Designing a minibinder against a universal stress protein

An arginine closes the chain of this universal stress protein from Pseudomonadota, placing a positive charge at the tip of an otherwise hydrophobic strand. The starting 94-residue minibinder paired its fourth strand with that strand and laid its second helix against a neighboring target helix.

Target sequence: MYTRILVTTDGSNLSKKAVTHAIQLAATCGAELVALKVVPRYPHAYFEGSIPLSAEEIGRIEKQWTESAQAQLAVIEKSAKAKSVVVKAVTVKSDIVSEAIIATAKKHKAELIVMASHGRKGIKRLLLGSETQQVLTHSHIPVLVLR

Starting binder: GHHLRYFSIRQPEPGGPLVIERREGDRVLRRFVAHNQEELRAIFRVERADPNYPKHFVLQLADDDDEDEDEEEEEERERRLEELSRRLALVQAQ

Predicted structure:
């Protein structure tokens, strides 16, 4: 039986289903849940030929992205609590989603990673999206992919 | 993924048998059919003995549905996925 499960979400419908399944699985196993949302960094390189945003403006945008992620995680916390599942909500700023997922799972000693087959940019005809393939390739922790 | 190794687990029909494939990338190395939980357990007991046992699982219902699926059909699909996840977790706990 798993004692700690990490689930990651990007806010897509498929990732919301993965979260629902991870909560149910945690309830069945008596496991604690770590709910992760990876937050992007603002892409500074896009503005090399134009007037760049100030560091203050970039900070404000990234803060808004973090607050949105926390709101999404709060919904997950409420759903987990309704099923008597102990949950820890985590945000991580990173440009490399798969590395953030694996590092967070390791940090929190998760025994299973639950994730969707595709993210928001996924092409349904493909079996696995690129981020999911990267996690499966590099993770030493078991990964359950929902499709 | 050329070296990606995992199990793909599908239930083509509601209430029907599970189709389990041990895969490497796009290749299917072995295929099994489990008609019940006991057969599912037996399959993984044998496969787990292999030192190259894959740690990763992809769960999928056969209905890759981008069609006109109503709310009732979506809920049933989700219930089937939840049940499949539970059955798999029980096998891994053994």
């Amino acid at each position: 039986m798993y004692t700690r499960i990490l689930v990651t979400t990007d806010g897509s419908n498929l990732s919301k289903k993965a979260v629902t399944h991870a909560i149910q699985l945690a309830a069945t196993c008596g496991a604690e849940l770590v709910a992760l949302k990876v937050v992007p960094r603002y892409p500074h390189a896009y503005f090399e030929g134009s007037i760049p945003l100030s560091a203050e403006e970039i900070g404000r945008i990234e803060k808004q992205w973090t607050e949105s992620a926390q709101a999404q995680l709060a919904v997950i916390e409420k759903s987990a609590k309704a099923k008597s599942v102990v949950v820890k909500a985590v945000t991580v700023k990173s440009d490399i989603v798969s590395e953030a997922i694996i590092a967070t799972a390791k940090k929190h000693k998760a025994e299973l990673i639950v994730m969707a087959s595709h993210g928001r940019k996924g092409i349904k005809r493909l079996l696995l999206g690129s981020e999911t393939q990267q996690v499966l390739t590099h993770s030493h922790i078991p990964v359950l992919v929902l499709r | 993924g050329h070296h990606l190794r995992y199990f793909s687990i599908r239930q083509p029909e509601p209430g029907g048998p599970l189709v389990i494939e041990r895969r490497e990338g796009d290749r299917v190395l072995r295929r099994f059919v489990a008609h019940n939980q006991e057969e599912l357990r037996a399959i993984f007991r044998v496969e787990r003995a292999d030192p190259n046992y894959p740690k990763h699982f992809v769960l999928q219902l056969a209905d890759d549905d981008d069609e006109d699926e109503d709310e009732e059909e979506e809920e049933e699909r989700e219930r089937r996925l939840e049940e499949l996840s539970r059955r798999l977790a029980l096998v891994q706990a053994q």

All structures and binding effects described here were predicted rather than measured. A script chose the substitutions and made each mutant from the current lead, initially the starting design.

The first mutant carried S85F in the binder's second helix, where the serine had grazed target H21, L25 and L144. The change was predicted to destabilize binding and was dropped. No reliable placement on the target emerged, so a lack of room for the ring is only a guess.

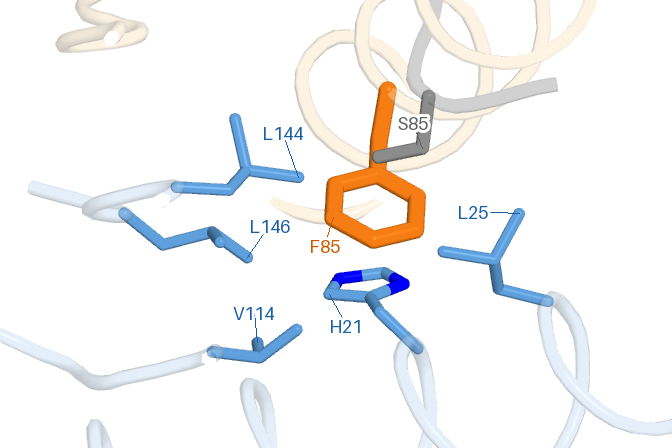
Binder S85F beside target H21, L25 and L144, with the old side chain gray, the new one orange and target residues blue. Dashes in these pictures mark polar contacts in a single prediction; a bond that most other predictions lack is treated as absent in the text.

V58I altered a valine in the binder's fourth strand that rested on target V145. With it in place, the binder was predicted to outperform the starting design, and it became the current lead. The isoleucine lay against target L128 and R147, its extra carbon probably extending its reach while keeping the branched shape that suits a strand. Elsewhere, binder F57 settled on target L144, binder E82 formed a salt bridge with target K83, and binder S85 hydrogen bonded to target H21, although some helix packing was lost.

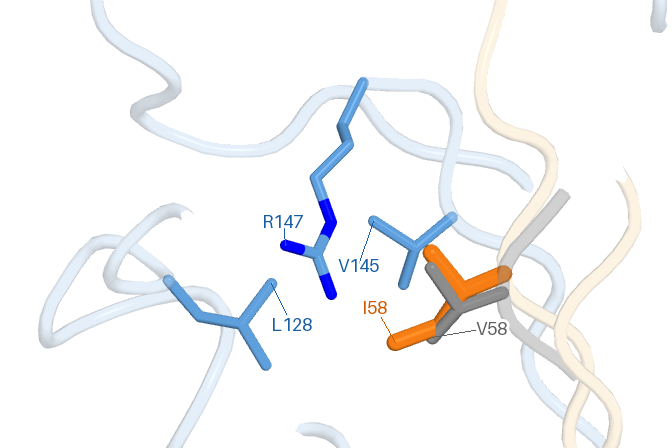
Binder V58I with target L128, V145 and R147.

Next came K55Y, D63E and R77Y. Binder loop residue K55 had leaned on target H140 and P142, D63 had no lasting contact, and helical R77 sat near the like charge of target K17. The mutant was likely a poorer binder than the current lead, by prediction, and was discarded. Binder Y77 packed against target K17, but Y55 kept only target P142, a loss that may have outweighed any relief of repulsion.

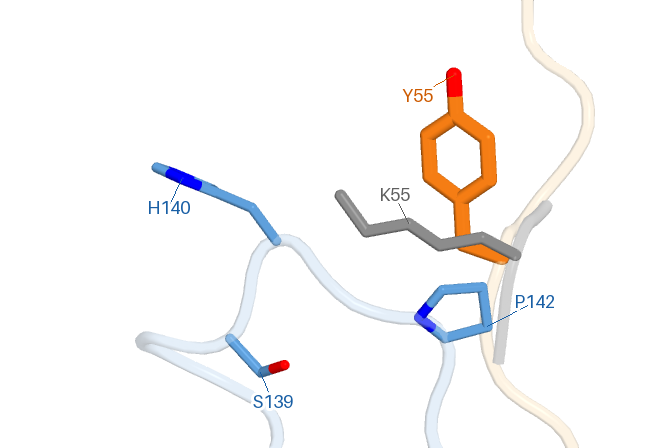
Binder K55Y with target S139, H140 and P142.

I58E, S85I and A89R changed the strand isoleucine and two helix residues, S85 against target H21 and Q24, and A89 against target T28. Predicted association was strongly disfavored relative to the current lead. No dependable complex was found. A carboxylate beside target L128 could be costly, but so could losing the serine's hydrogen bond or crowding the helix with arginine.

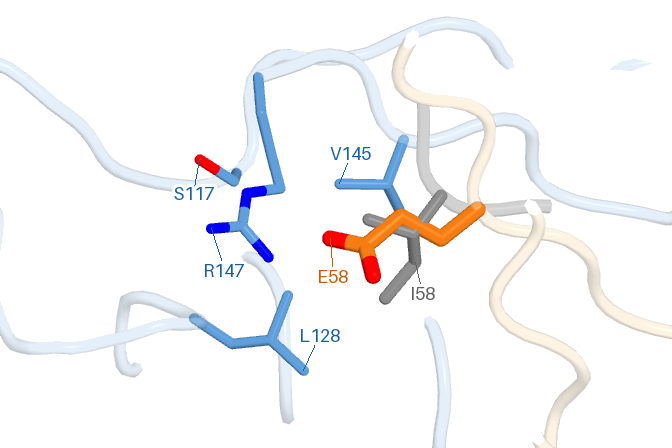
Binder I58E with target L128, V145 and R147.

The following mutant combined Q60D, A62P and Q92M. Binder strand residue Q60 had lain against target R147, loop residue A62 had no steady partner, and helical Q92 only brushed target Y2, H21, L25 and L144. The computed verdict was strongly stabilizing for binding, and all three were carried forward. Binder D60 made a salt bridge with target R147, while M92 nestled against target Y2, L112 and L144, with a backbone hydrogen bond to that tyrosine. Binder D63 also paired with target R125. Both charge pairing and hydrophobic burial plausibly helped, though their shares cannot be separated.

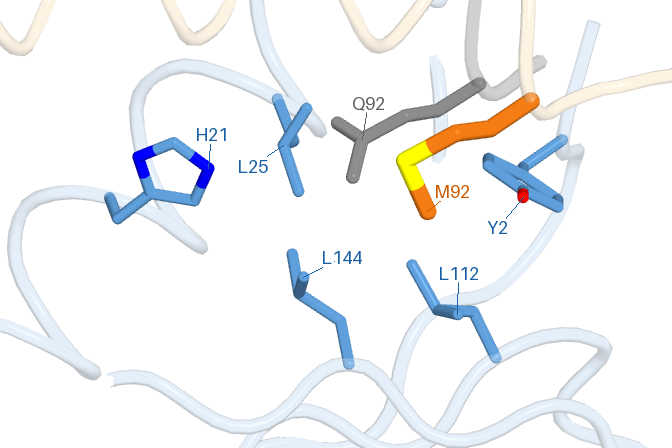
Binder Q92M with target Y2, L112 and L144.

A89E was then tried alone, at the helix alanine touching target T28. With it in place, the binder was predicted to underperform the current lead by a wide margin. The glutamate lay against target L25 and T28, which suggests a charge pressed onto a largely nonpolar surface without a compensating partner.

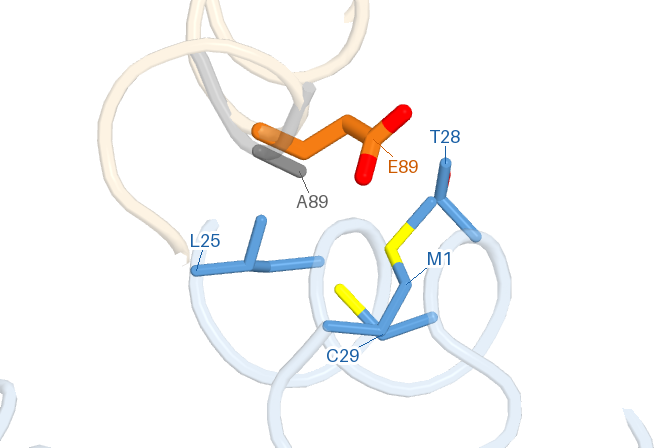
Binder A89E with target L25, T28 and C29.

K55V, I58E, L61V and E82R came together. Binder K55 and I58 held their earlier contacts, loop residue L61 packed against target K17 and L146 and bonded to the R147 backbone, and binder E82 met target Q24 and K83. The prediction was for a much poorer binder than the current lead. No trustworthy pose emerged. As this had also happened with the earlier I58E mutant, that glutamate is a reasonable suspect, though it was not isolated.

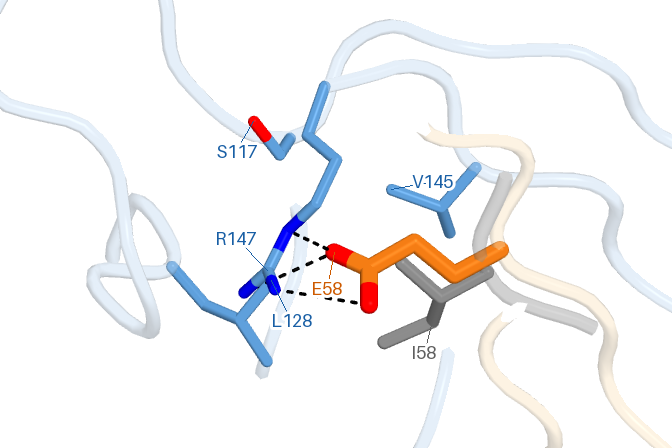
Binder I58E with target S117, L128, V145 and R147.

Another mutant carried H56W, F57Y, E82S and M92Y. In the binder strand, H56 hydrogen bonded to the backbone of target L136 and V143, and F57 rested on target L144. In the helix, E82 paired with target K83 and M92 covered the patch around target Y2. Modelled association was disfavored relative to the current lead. Binder Y57 kept the old contacts and Y92 gained a hydrogen bond to target H21, but W56 lacked the histidine's hydrogen bonds and S82 reduced a salt bridge to a hydrogen bond. Contacts with target L128 and R125 also went, and together these losses may have exceeded the gains.

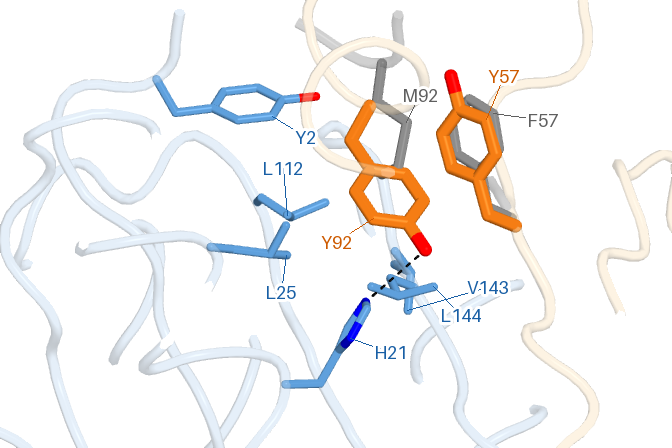
Binder M92Y and F57Y with target Y2, H21, L25 and L144.

F7L changed a residue in the binder's first strand that had no persistent target contact. It was predicted to be neutral for binding and was not kept. The leucine also stayed off the target, and some added helix packing brought no evident benefit.

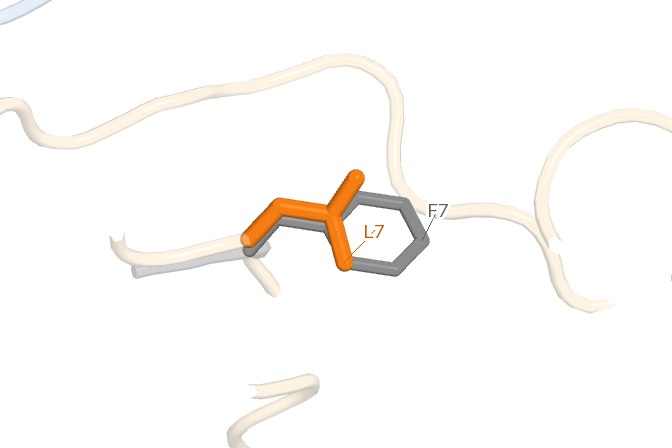
Binder F7L, with no target residue near enough to draw.

D64E and D65E in the binder loop were combined with L84F and L88T in the second helix. Of these, only D64 had a steady contact, a salt bridge to target K17. With all four in place, the binder was predicted to outperform the current lead, and replaced it. The contacts do not readily explain why: the new side chains at most grazed the target, and salt bridges to target K17, K83 and R125 disappeared. The benefit may have been indirect, since binder K55 gained a hydrogen bond to the target H140 backbone, and binder L59 and L81 settled on target L144 and K17, respectively.

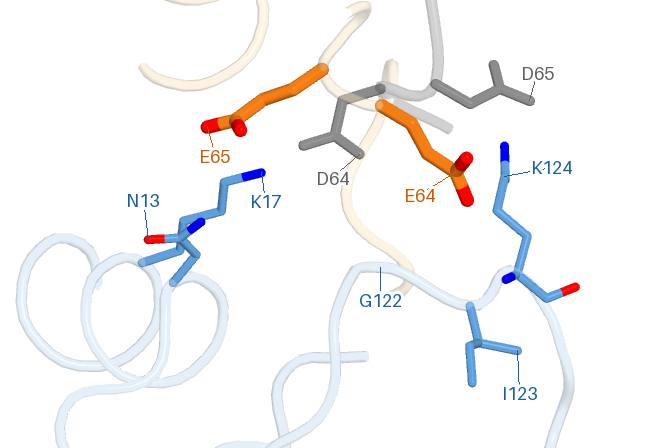
Binder D64E and D65E with target N13 and K17.

E64D, E65R, L81Y and E82R followed. Binder L81 had rested on target K17 and E65 had skimmed target N13 and K17, while E64 and E82 had no regular partners. Predicted binding was on par with the current lead, which stayed. Binder Y81 kept the packing and hydrogen bonded to the target K17 backbone. The others made no lasting contact, perhaps explaining why the charge reversals were tolerated.

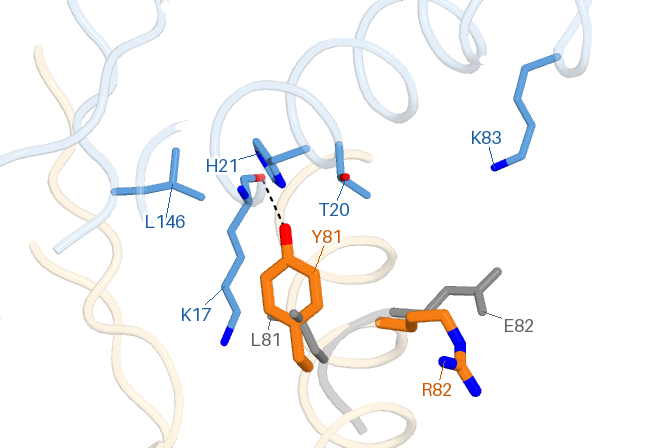
Binder L81Y and E82R with target K17, T20, H21 and K83.

Q11E, R30Q and R77K changed a loop residue and a third-strand residue, both off the interface, and the binder arginine near target K17. Computed association was disfavored relative to the current lead. None of the new side chains engaged the target steadily, and hydrogen bonds were gained elsewhere, so the contacts leave this result unexplained.

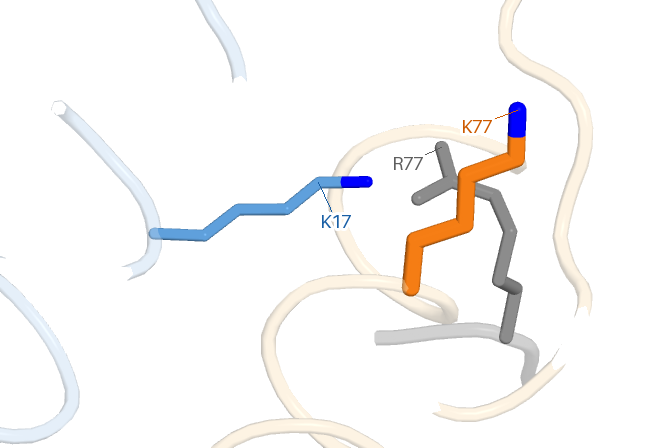
Binder R77K with target K17.

K55Q, F57W and L59M lay in and just before the pairing strand. Binder K55 had contacted target H140, I141 and P142, F57 touched target L144, and L59 touched target H21 and L144. The predicted effect on binding was neutral, and the current lead was retained. Binder Q55 kept only target P142, but W57 and M59 preserved the backbone pairing and the packing on target L144, with methionine also reaching L146. Other large hydrophobic side chains apparently could serve here.

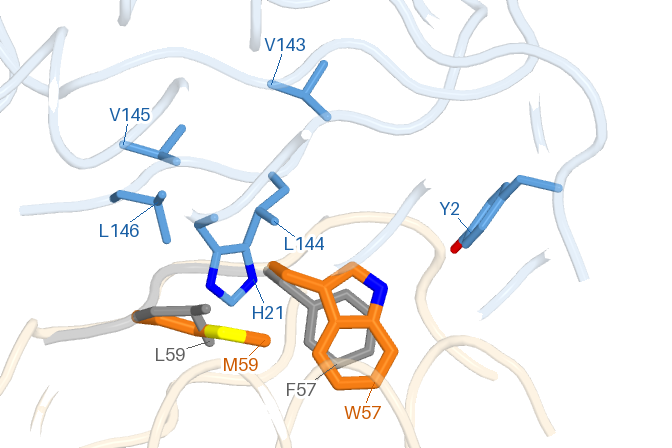
Binder L59M and F57W with target V143, L144, V145 and L146.

L59E, E65T, R86L and L90I changed that same strand leucine, the loop glutamate, and helix residues that lightly touched target Q24 and T28. With these in place, the binder was predicted to fall far short of the current lead. Binder E59 kept its backbone hydrogen bonds but lost the side-chain packing. The pose shifted, and helix packing on target K17 and L25 was lost. A charge at this hydrophobic position seems the likeliest cause.

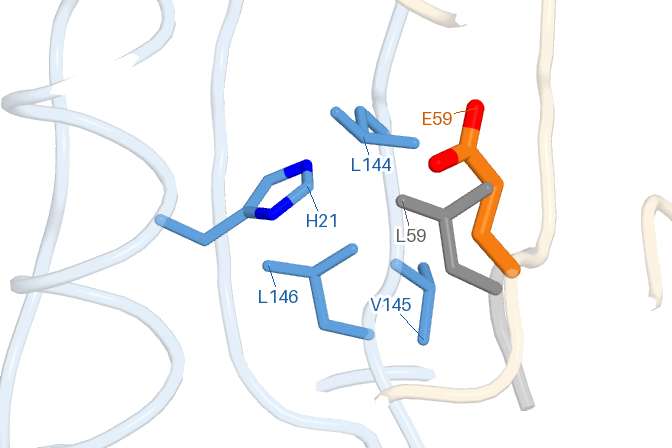
Binder L59E with target H21, L144, V145 and L146.

H2S, L4I and L59S again involved the strand leucine, along with binder loop residues H2, which had no steady contact, and L4, which rested on target L136. This was predicted to be a far poorer binder than the current lead. Binder I4 kept its contact and S2 grazed target T137, while S59 retained only backbone pairing. Alongside the methionine and glutamate mutants, this suggests that position 59 needs hydrophobic bulk, although none of those substitutions was made alone.

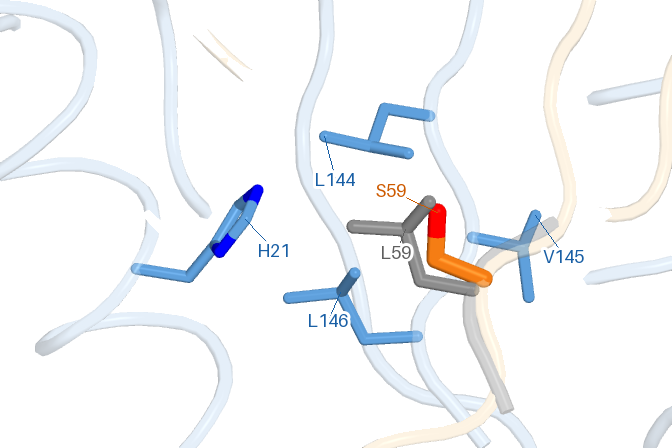
Binder L59S with target H21, L144, V145 and L146.

The best design overall was the tenth mutant, carrying V58I, Q60D, A62P, D64E, D65E, L84F, L88T and Q92M. Its interface was modelled with confidence, and its predicted binding was far better than that of the start.

Final binder: GHHLRYFSIRQPEPGGPLVIERREGDRVLRRFVAHNQEELRAIFRVERADPNYPKHFILDLPDEEDEDEDEEEEEERERRLEEFSRRTALVMAQ

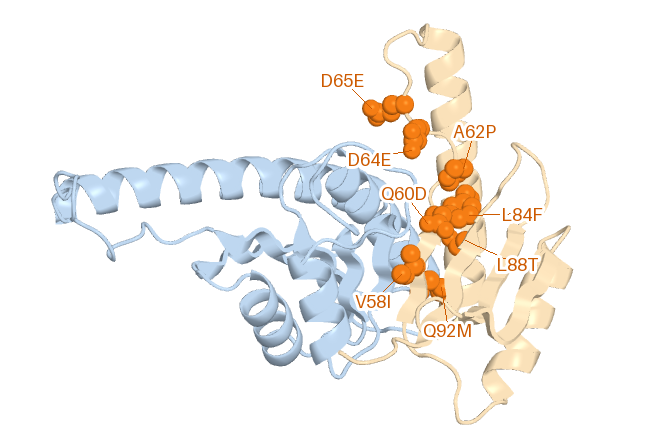
The final complex, with the target pale blue, the binder pale orange and side chains that differ from the start as orange spheres.

For this target, the predictions favor a binder strand that pairs with target V143, V145 and R147 and backs that pairing with hydrophobic side chains: an aromatic at binder position 57, isoleucine at 58, and leucine or methionine at 59. The favored design flanked these with K55 and H56 hydrogen bonding to the target backbone, an aspartate at 60 facing target R147, and L61 on target K17 and L146. Along the binder helix, the predictions favor serine at 85 beside target H21, alanine at 89 near target L25 and T28, and methionine at 92 reaching target L144. They argue directly against phenylalanine at 85 and glutamate at 89 and, from combined substitutions, against glutamate at 58 or 59 and a small polar residue at 59.